# Designing a minibinder against a bacterial DUF2958 domain-containing protein

The site on this bacterial DUF2958 domain-containing protein mixes greasy and charged chemistry in a small area. A binder has to cover the target's aromatic Phe34, Tyr37 and Tyr92 and its aliphatic Leu82 and Val84, while accommodating the acids Glu88 and Asp90 and the polar groups around Ser36. Most of these residues lie in loops. All complexes described here are computer models, and every binding outcome is a prediction drawn from them.

Target sequence: MNRLITPEFIAECQAYPLGSQSKSDNPEVVAKFFDSYGSASWYVIELDPEQEMAFGYVTGLQQDELGYFSISELASIIHPTLQVPRIEQDAYFSKCRLNEVK

Starting binder: SMAEKILEIIEILESAYKRNRGRPELAERIKQMGIDFAKLVFSEEGLKEFKLSEEDLKEIKESLRNFAKLSGAEEEIEKVLN

Co-folded model of the target and the binder:
Amino acid sequence: MNRLITPEFIAECQAYPLGSQSKSDNPEVVAKFFDSYGSASWYVIELDPEQEMAFGYVTGLQQDELGYFSISELASIIHPTLQVPRIEQDAYFSKCRLNEVK
Amino acid sequence: SMAEKILEIIEILESAYKRNRGRPELAERIKQMGIDFAKLVFSEEGLKEFKLSEEDLKEIKESLRNFAKLSGAEEEIEKVLN
Repeated sequence: MNRLITPEFIAECQAYPLGSQSKSDNPEVVAKFFDSYGSASWYVIELDPEQEMAFGYVTGLQQDELGYFSISELASIIHPTLQVPRIEQDAYFSKCRLNEVK
Repeated sequence: SMAEKILEIIEILESAYKRNRGRPELAERIKQMGIDFAKLVFSEEGLKEFKLSEEDLKEIKESLRNFAKLSGAEEEIEKVLN
């Protein structure tokens, strides 16, 4: 497992496997990752912990959009100048509805 | 140049500190990164490797002092620069 797939993160997402909120127009957002050195955020709606794949809402890049993203890819993003991992989980994020972050 | 890269790193840390003030643990980690970077640049090995001009050192010290004021690292960074 990578540095971002923690027991706490898995527990937050345990009730929300991929597809579990597919019928909701306003699903729960259960965790957040963010770029410590930039404006991008990854809001987690559903997670497959074995494949380390999430479905969620990505903001602060070219456009805000729903989509699938790999937690292992997030863990691998390195700041090109500082040579440190740049993506962190937001420890101060509280579960909310998707429309609250749009 | 090496001086430009050093100044860029300090600017990135300064911006990152400002961005993350609401996250105390991350803000403290960024502060410590700045202290450690100052130690690296002004170490015996760093000064020999980087071969910075007197003008470059003056500019870098000013930049680090600005970071120190922002992050609360004044005591730690002044020990390095003095």

The binder's first helix lies against target Tyr37 and Leu82. A loop carrying binder Arg23 leads into the second helix, which faces target Tyr92, Phe34, Glu88 and Val84. Each variant is made from, and compared with, the best design so far.

## I30K, M33I and L40E

With I30K, M33I and L40E, the binder ranks higher than the start, and all three carry forward. In the second helix, Ile30 had no lasting contact, whereas Lys30 hydrogen-bonds to target Ser36 and Tyr37 and lies against the tyrosine. Binder Ile33 only grazes Tyr37, where methionine rested on target Val84, and position 40 stays uninvolved. The lysine's polar tip and long stem plausibly explain the gain, though its effect is not isolated.

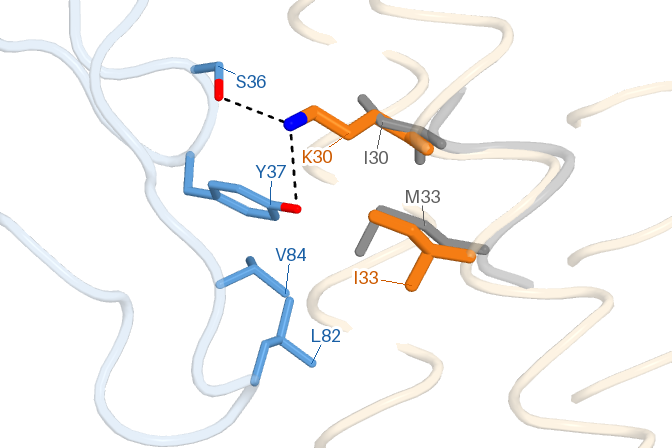
I30K and M33I near target Ser36, Tyr37 and Val84, with old side chains gray, new ones orange and target residues blue. In every panel, a dashed line is a polar contact in that particular model; the description keeps to bonds found in a majority of the models.

## R19L and R23V

R19L with R23V is far inferior by the score, and no reliable complex emerges. Binder Arg19 had covered target Tyr37 and Gly38 and hydrogen-bonded to the Gly38 backbone, while Arg23 formed a salt bridge with target Asp90. Hydrocarbon side chains can supply neither polar interaction.

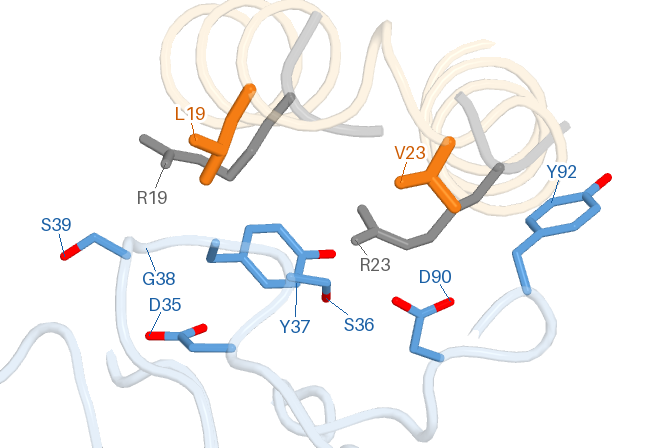
R19L and R23V near target Tyr37, Gly38, Asp90 and Tyr92.

## R23K and L26Y

The R23K and L26Y variant ranks much lower, with its placement uncertain. Lysine keeps the loop's positive charge but lacks the flat guanidinium group that suits target Phe34, Tyr92 and Asp90. Tyrosine may also be too bulky where binder Leu26 met target Phe34 and Glu88.

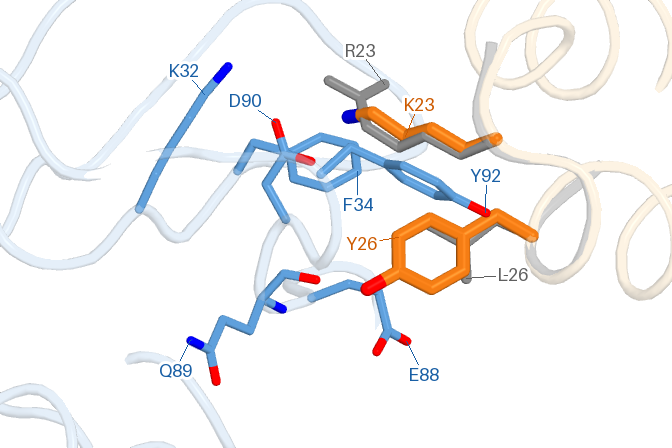
R23K and L26Y laid onto the earlier design's pose, near target Phe34, Glu88 and Asp90.

## I12L and R23T

Pairing I12L with R23T gives a far inferior score and no dependable binding mode. Binder Ile12 had nestled among target Tyr37, His79, Thr81 and Leu82, and leucine branches differently. Threonine, meanwhile, is uncharged and probably too short to reach target Asp90. Either could be responsible.

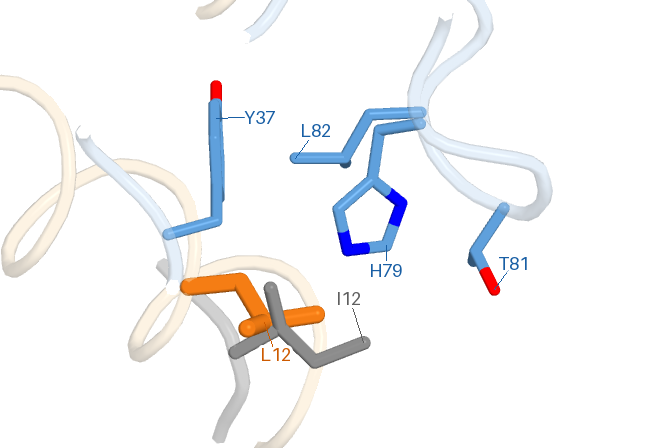
I12L among target Tyr37, His79, Thr81 and Leu82.

## R23H and K30I

R23H with K30I ranks lower. Binder His23 stays against target Phe34 and Asp90, but the salt bridge and the contact with target Tyr92 disappear. Binder Ile30 merely brushes target Tyr37 and cannot make the lysine's hydrogen bonds. Polar contacts are thus lost at both positions.

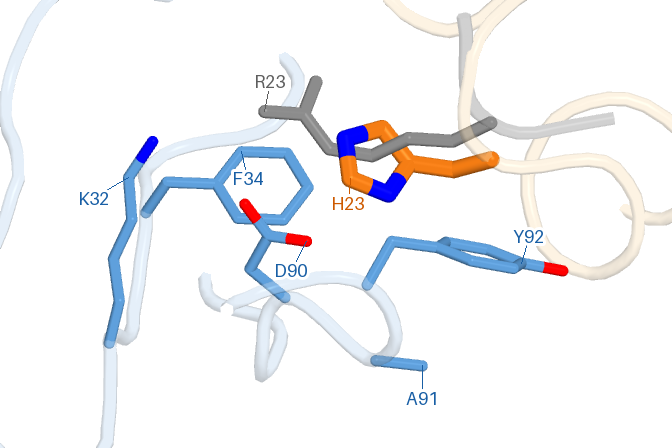
R23H near target Phe34, Asp90 and Tyr92.

## R23H, K30I and I33V

Combining R23H, K30I and I33V is far inferior by the score, and the binder no longer docks convincingly. Only I33V separates this from the previous variant, so shortening that side chain appears costly in this background. Binder Ile33's faint contact with target Tyr37 does not explain so large a drop.

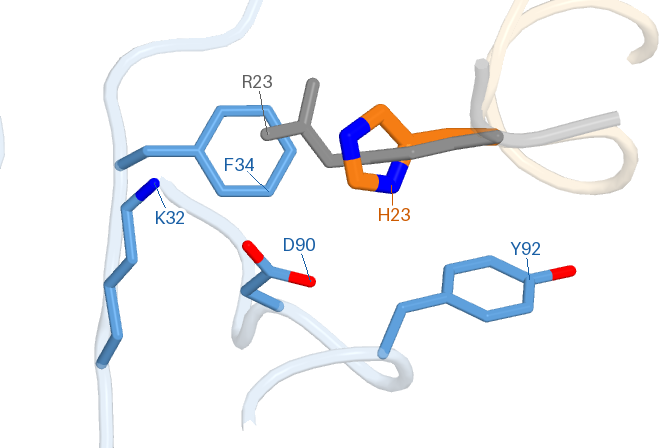
R23H beside target Lys32, Phe34, Asp90 and Tyr92.

## A16G, L26E and I33F

A16G, L26E and I33F together rank far lower and leave the complex poorly defined. Glycine removes the methyl group resting on target Tyr37 and may loosen the first helix. Binder Glu26 would put a negative charge beside target Glu88, and Phe33 adds considerable bulk. Their effects cannot be separated.

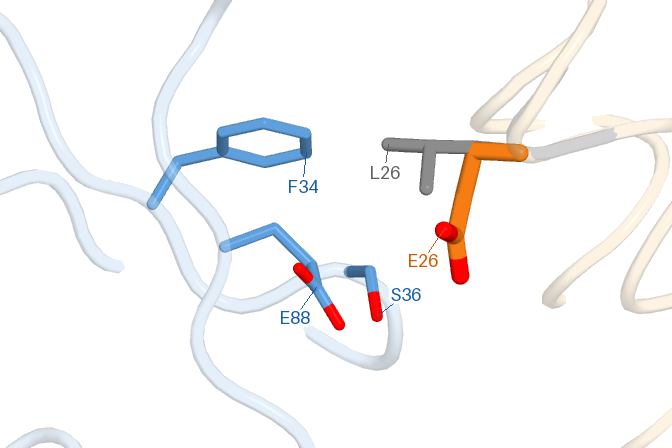
L26E laid onto the earlier design's pose, near target Phe34, Ser36 and Glu88.

## R23Y and K30I

For R23Y with K30I, the score is far inferior. Binder Tyr23 nevertheless touches target Phe34, Asp90 and Tyr92 and hydrogen-bonds to Asp90, while Ile30 again loses the bonds to target Ser36 and Tyr37. Tyrosine fares worse than histidine did with the same partner mutation, which its contacts do not explain.

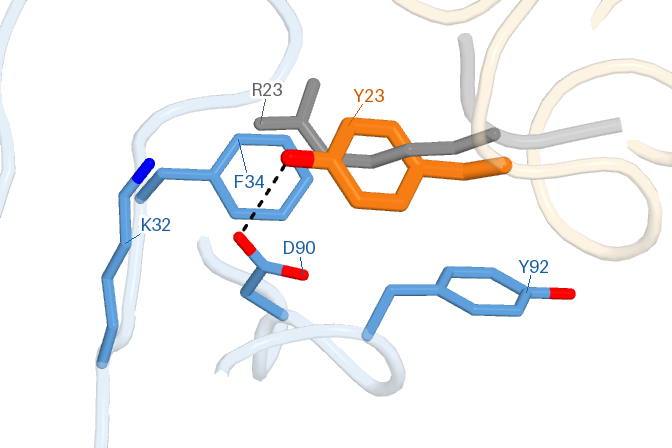
R23Y near target Phe34, Asp90 and Tyr92.

## R23H and L26V

R23H with L26V ranks higher, and both mutations are kept. Binder His23 lies against target Phe34 and now hydrogen-bonds to Asp90, in place of the salt bridge. The smaller Val26 keeps its contact with target Glu88 but eases away from Phe34.

Histidine, being largely neutral, may avoid the repulsion between arginine and nearby target Lys32. Its earlier poor showings both came without binder Lys30 and with Leu26, so either retaining the lysine or trimming position 26 could make the difference.

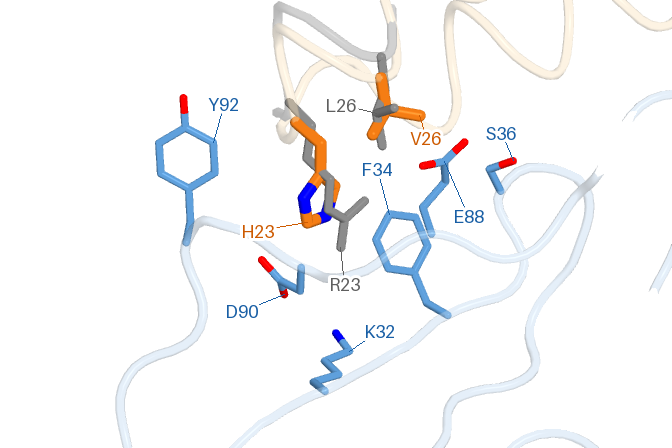
R23H and L26V near target Lys32, Phe34, Glu88 and Asp90.

## R19V and N20W

The R19V and N20W variant is far inferior by the score and finds no trustworthy pose. Both positions in the first helix had hydrogen-bonded to the target backbone, Arg19 at Gly38 and Asn20 at Ser36. Valine cannot do so, and tryptophan is probably too large for the asparagine's place.

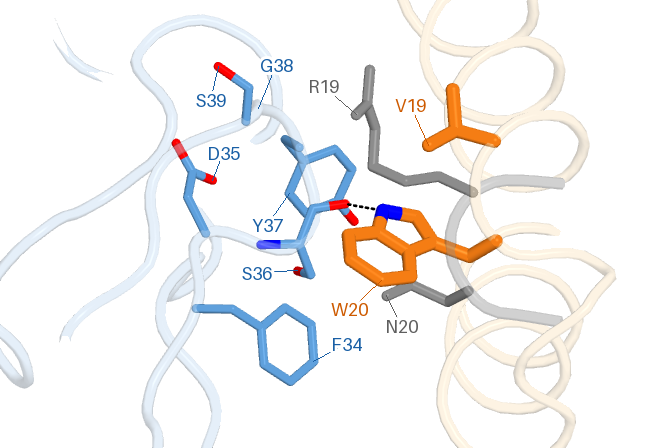
R19V and N20W near target Ser36, Tyr37 and Gly38.

## R29K and L52P

R29K with L52P ranks about level with the best design so far and is not adopted. Binder Lys29 preserves the arginine's salt bridge to target Glu88, suggesting that either cation serves. Position 52, in a binder loop, has no persistent target contact before or after.

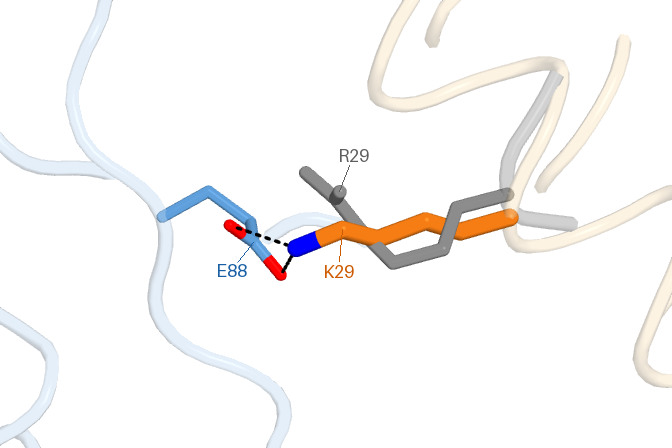
R29K beside target Glu88.

## R29K and F37L

R29K with F37L leaves the score essentially unchanged, and the pair is set aside. Binder Lys29 again pairs with target Glu88, this time also resting against it, and Val26 regains contact with target Phe34. Neither phenylalanine nor leucine at binder position 37 engages the target.

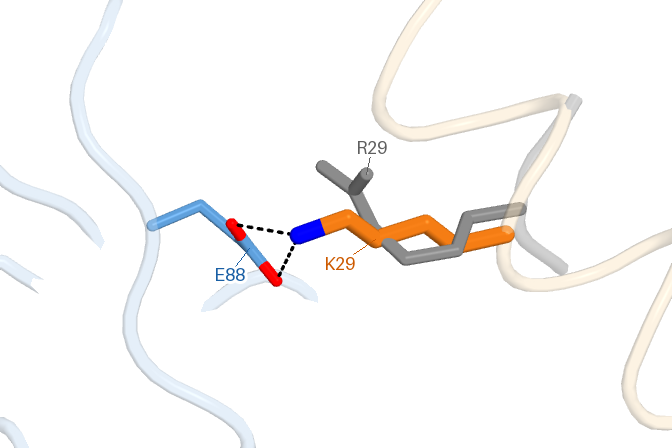
R29K with target Glu88.

## S15D and R29K

S15D with R29K is superior by the score, and both carry forward. Binder Lys29 meets target Glu88 just as in the last variant, while position 15 in the first helix makes no lasting target contact as serine or aspartate. Since R29K gave no gain with its other partners, S15D is the likelier contributor, but the contacts offer no mechanism.

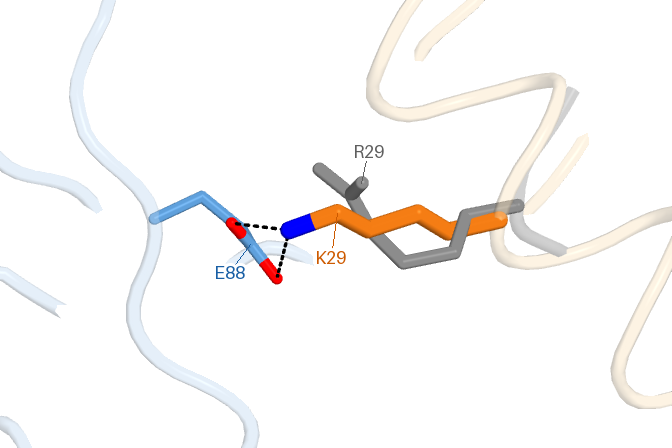
R29K next to target Glu88.

## A16V and V26I

With A16V and V26I, the binder ranks far lower and has no well-defined position. Binder Ala16 sat against target Tyr37, and Val26 against target Phe34 and Glu88. Because the larger leucine was tolerated at 26, crowding at 16 seems the likelier cause, though isoleucine's shape could also matter.

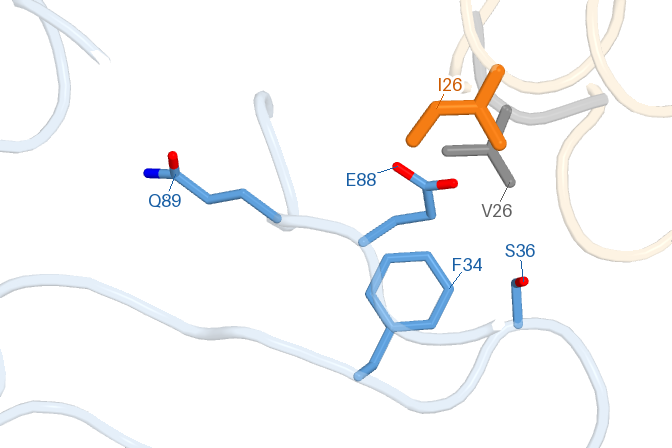
V26I near target Phe34, Ser36 and Glu88.

## A16K and K29R

A16K with K29R is far inferior by the score, without a credible complex. Arginine at binder position 29 paired with target Glu88 in earlier designs, so suspicion falls on Lys16. It puts a long, charged side chain where only a methyl group had met target Tyr37.

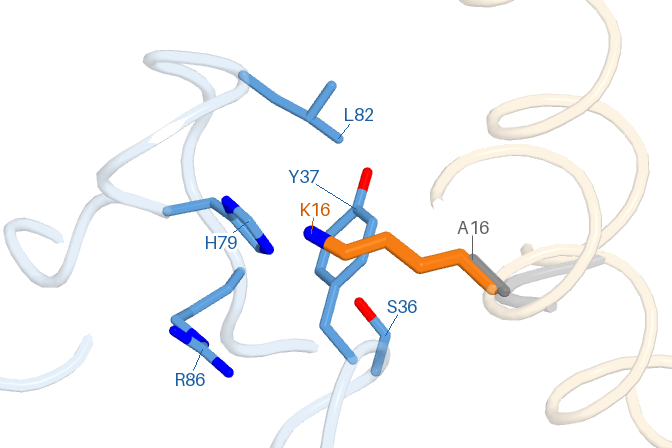
A16K laid onto the earlier design's pose, near target Ser36, Tyr37 and Leu82.

## P24W and E25K

The P24W and E25K variant ranks lower. At the start of the second helix, Trp24 hydrogen-bonds to target Tyr92 in place of the proline's packing. Lys25 loses the glutamate's light touch on target Gln89, Ala91 and Tyr92. Proline and glutamate both suit a helix's first turn, so the cost may be partly structural.

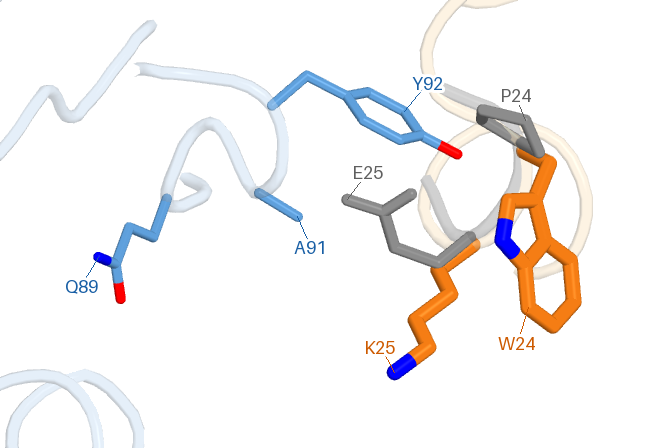
P24W and E25K near target Gln89, Ala91 and Tyr92.

## N20Q and K30R

N20Q with K30R ranks much lower, and the model cannot place the binder with confidence. Both mutations preserve polarity but lengthen side chains that had hydrogen-bonded to target Ser36, with Lys30 also bonding to Tyr37. This suggests that at least one position needs a precise reach or shape.

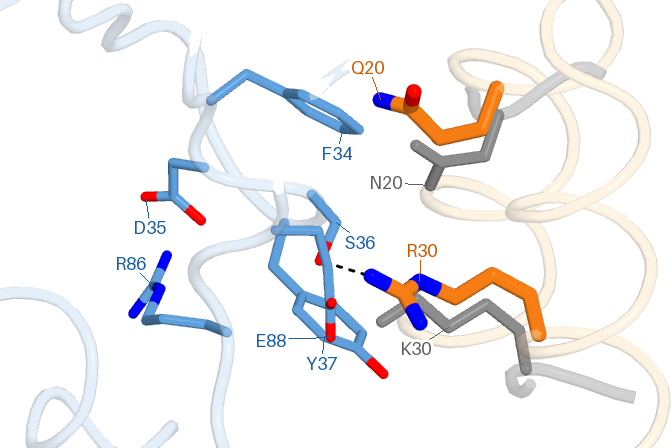
N20Q and K30R near target Ser36, Tyr37 and Glu88.

## I9K and L13A

For I9K with L13A, the score is far inferior and the docking unreliable. Binder Ile9 and Leu13, a helical turn apart, both covered target Leu82. Charging one and truncating the other probably strips away that hydrophobic cover.

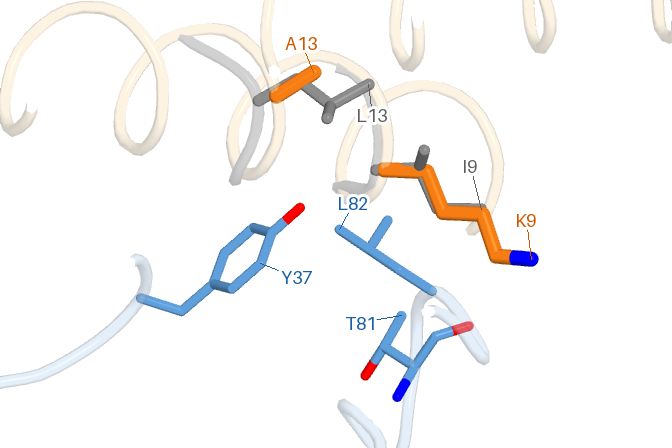
I9K and L13A laid onto the earlier design's pose, near target Tyr37, Thr81 and Leu82.

## L13F, A16G and G22Y

L13F, A16G and G22Y together rank far lower, with no convincing pose. The first enlarges the side chain against target Leu82, and the second removes the methyl against target Tyr37. The third replaces a flexible loop glycine that only skimmed target Tyr92. Any of them could disturb the fit.

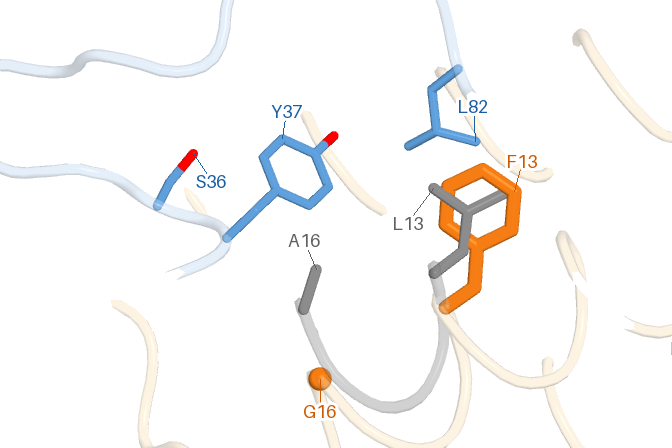
L13F and A16G laid onto the earlier design's pose, near target Ser36, Tyr37 and Leu82.

## What this target asks of a binder

The best design overall is the S15D and R29K variant, which also inherits R23H, L26V, I30K, M33I and L40E. It ranks far higher than the start, and its interface is predicted with confidence.

Final binder: SMAEKILEIIEILEDAYKRNRGHPEVAEKKKQIGIDFAKEVFSEEGLKEFKLSEEDLKEIKESLRNFAKLSGAEEEIEKVLN

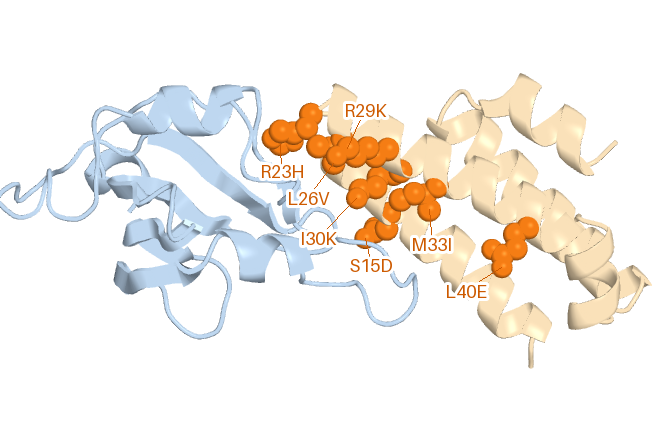
The final complex, with the target pale blue, the binder pale orange and side chains that differ from the start as orange spheres.

The predictions favor an aliphatic face on the first helix, with binder Ile9, Ile12 and Leu13 around target Leu82 and a small Ala16 against target Tyr37. Binder Ile33 extends this face to target Val84 in the final model. Around target Ser36, Tyr37 and Gly38, they favor binder Arg19 for packing and Asn20 and Lys30 for hydrogen bonds.

Along the acidic side, the preferred combination is binder His23 bonding to target Asp90, a compact Val26 against target Phe34 and Glu88, and lysine or arginine at 29 pairing with Glu88. Binder Pro24 covers target Tyr92.

Because mutations came in groups, the warnings are provisional. The predictions disfavor resizing Ala16, charging or trimming the cover over target Leu82, placing an acid or an aromatic ring at 26, and replacing Arg19, Asn20 or Lys30. At 23, only arginine and histidine appear in well-ranked designs.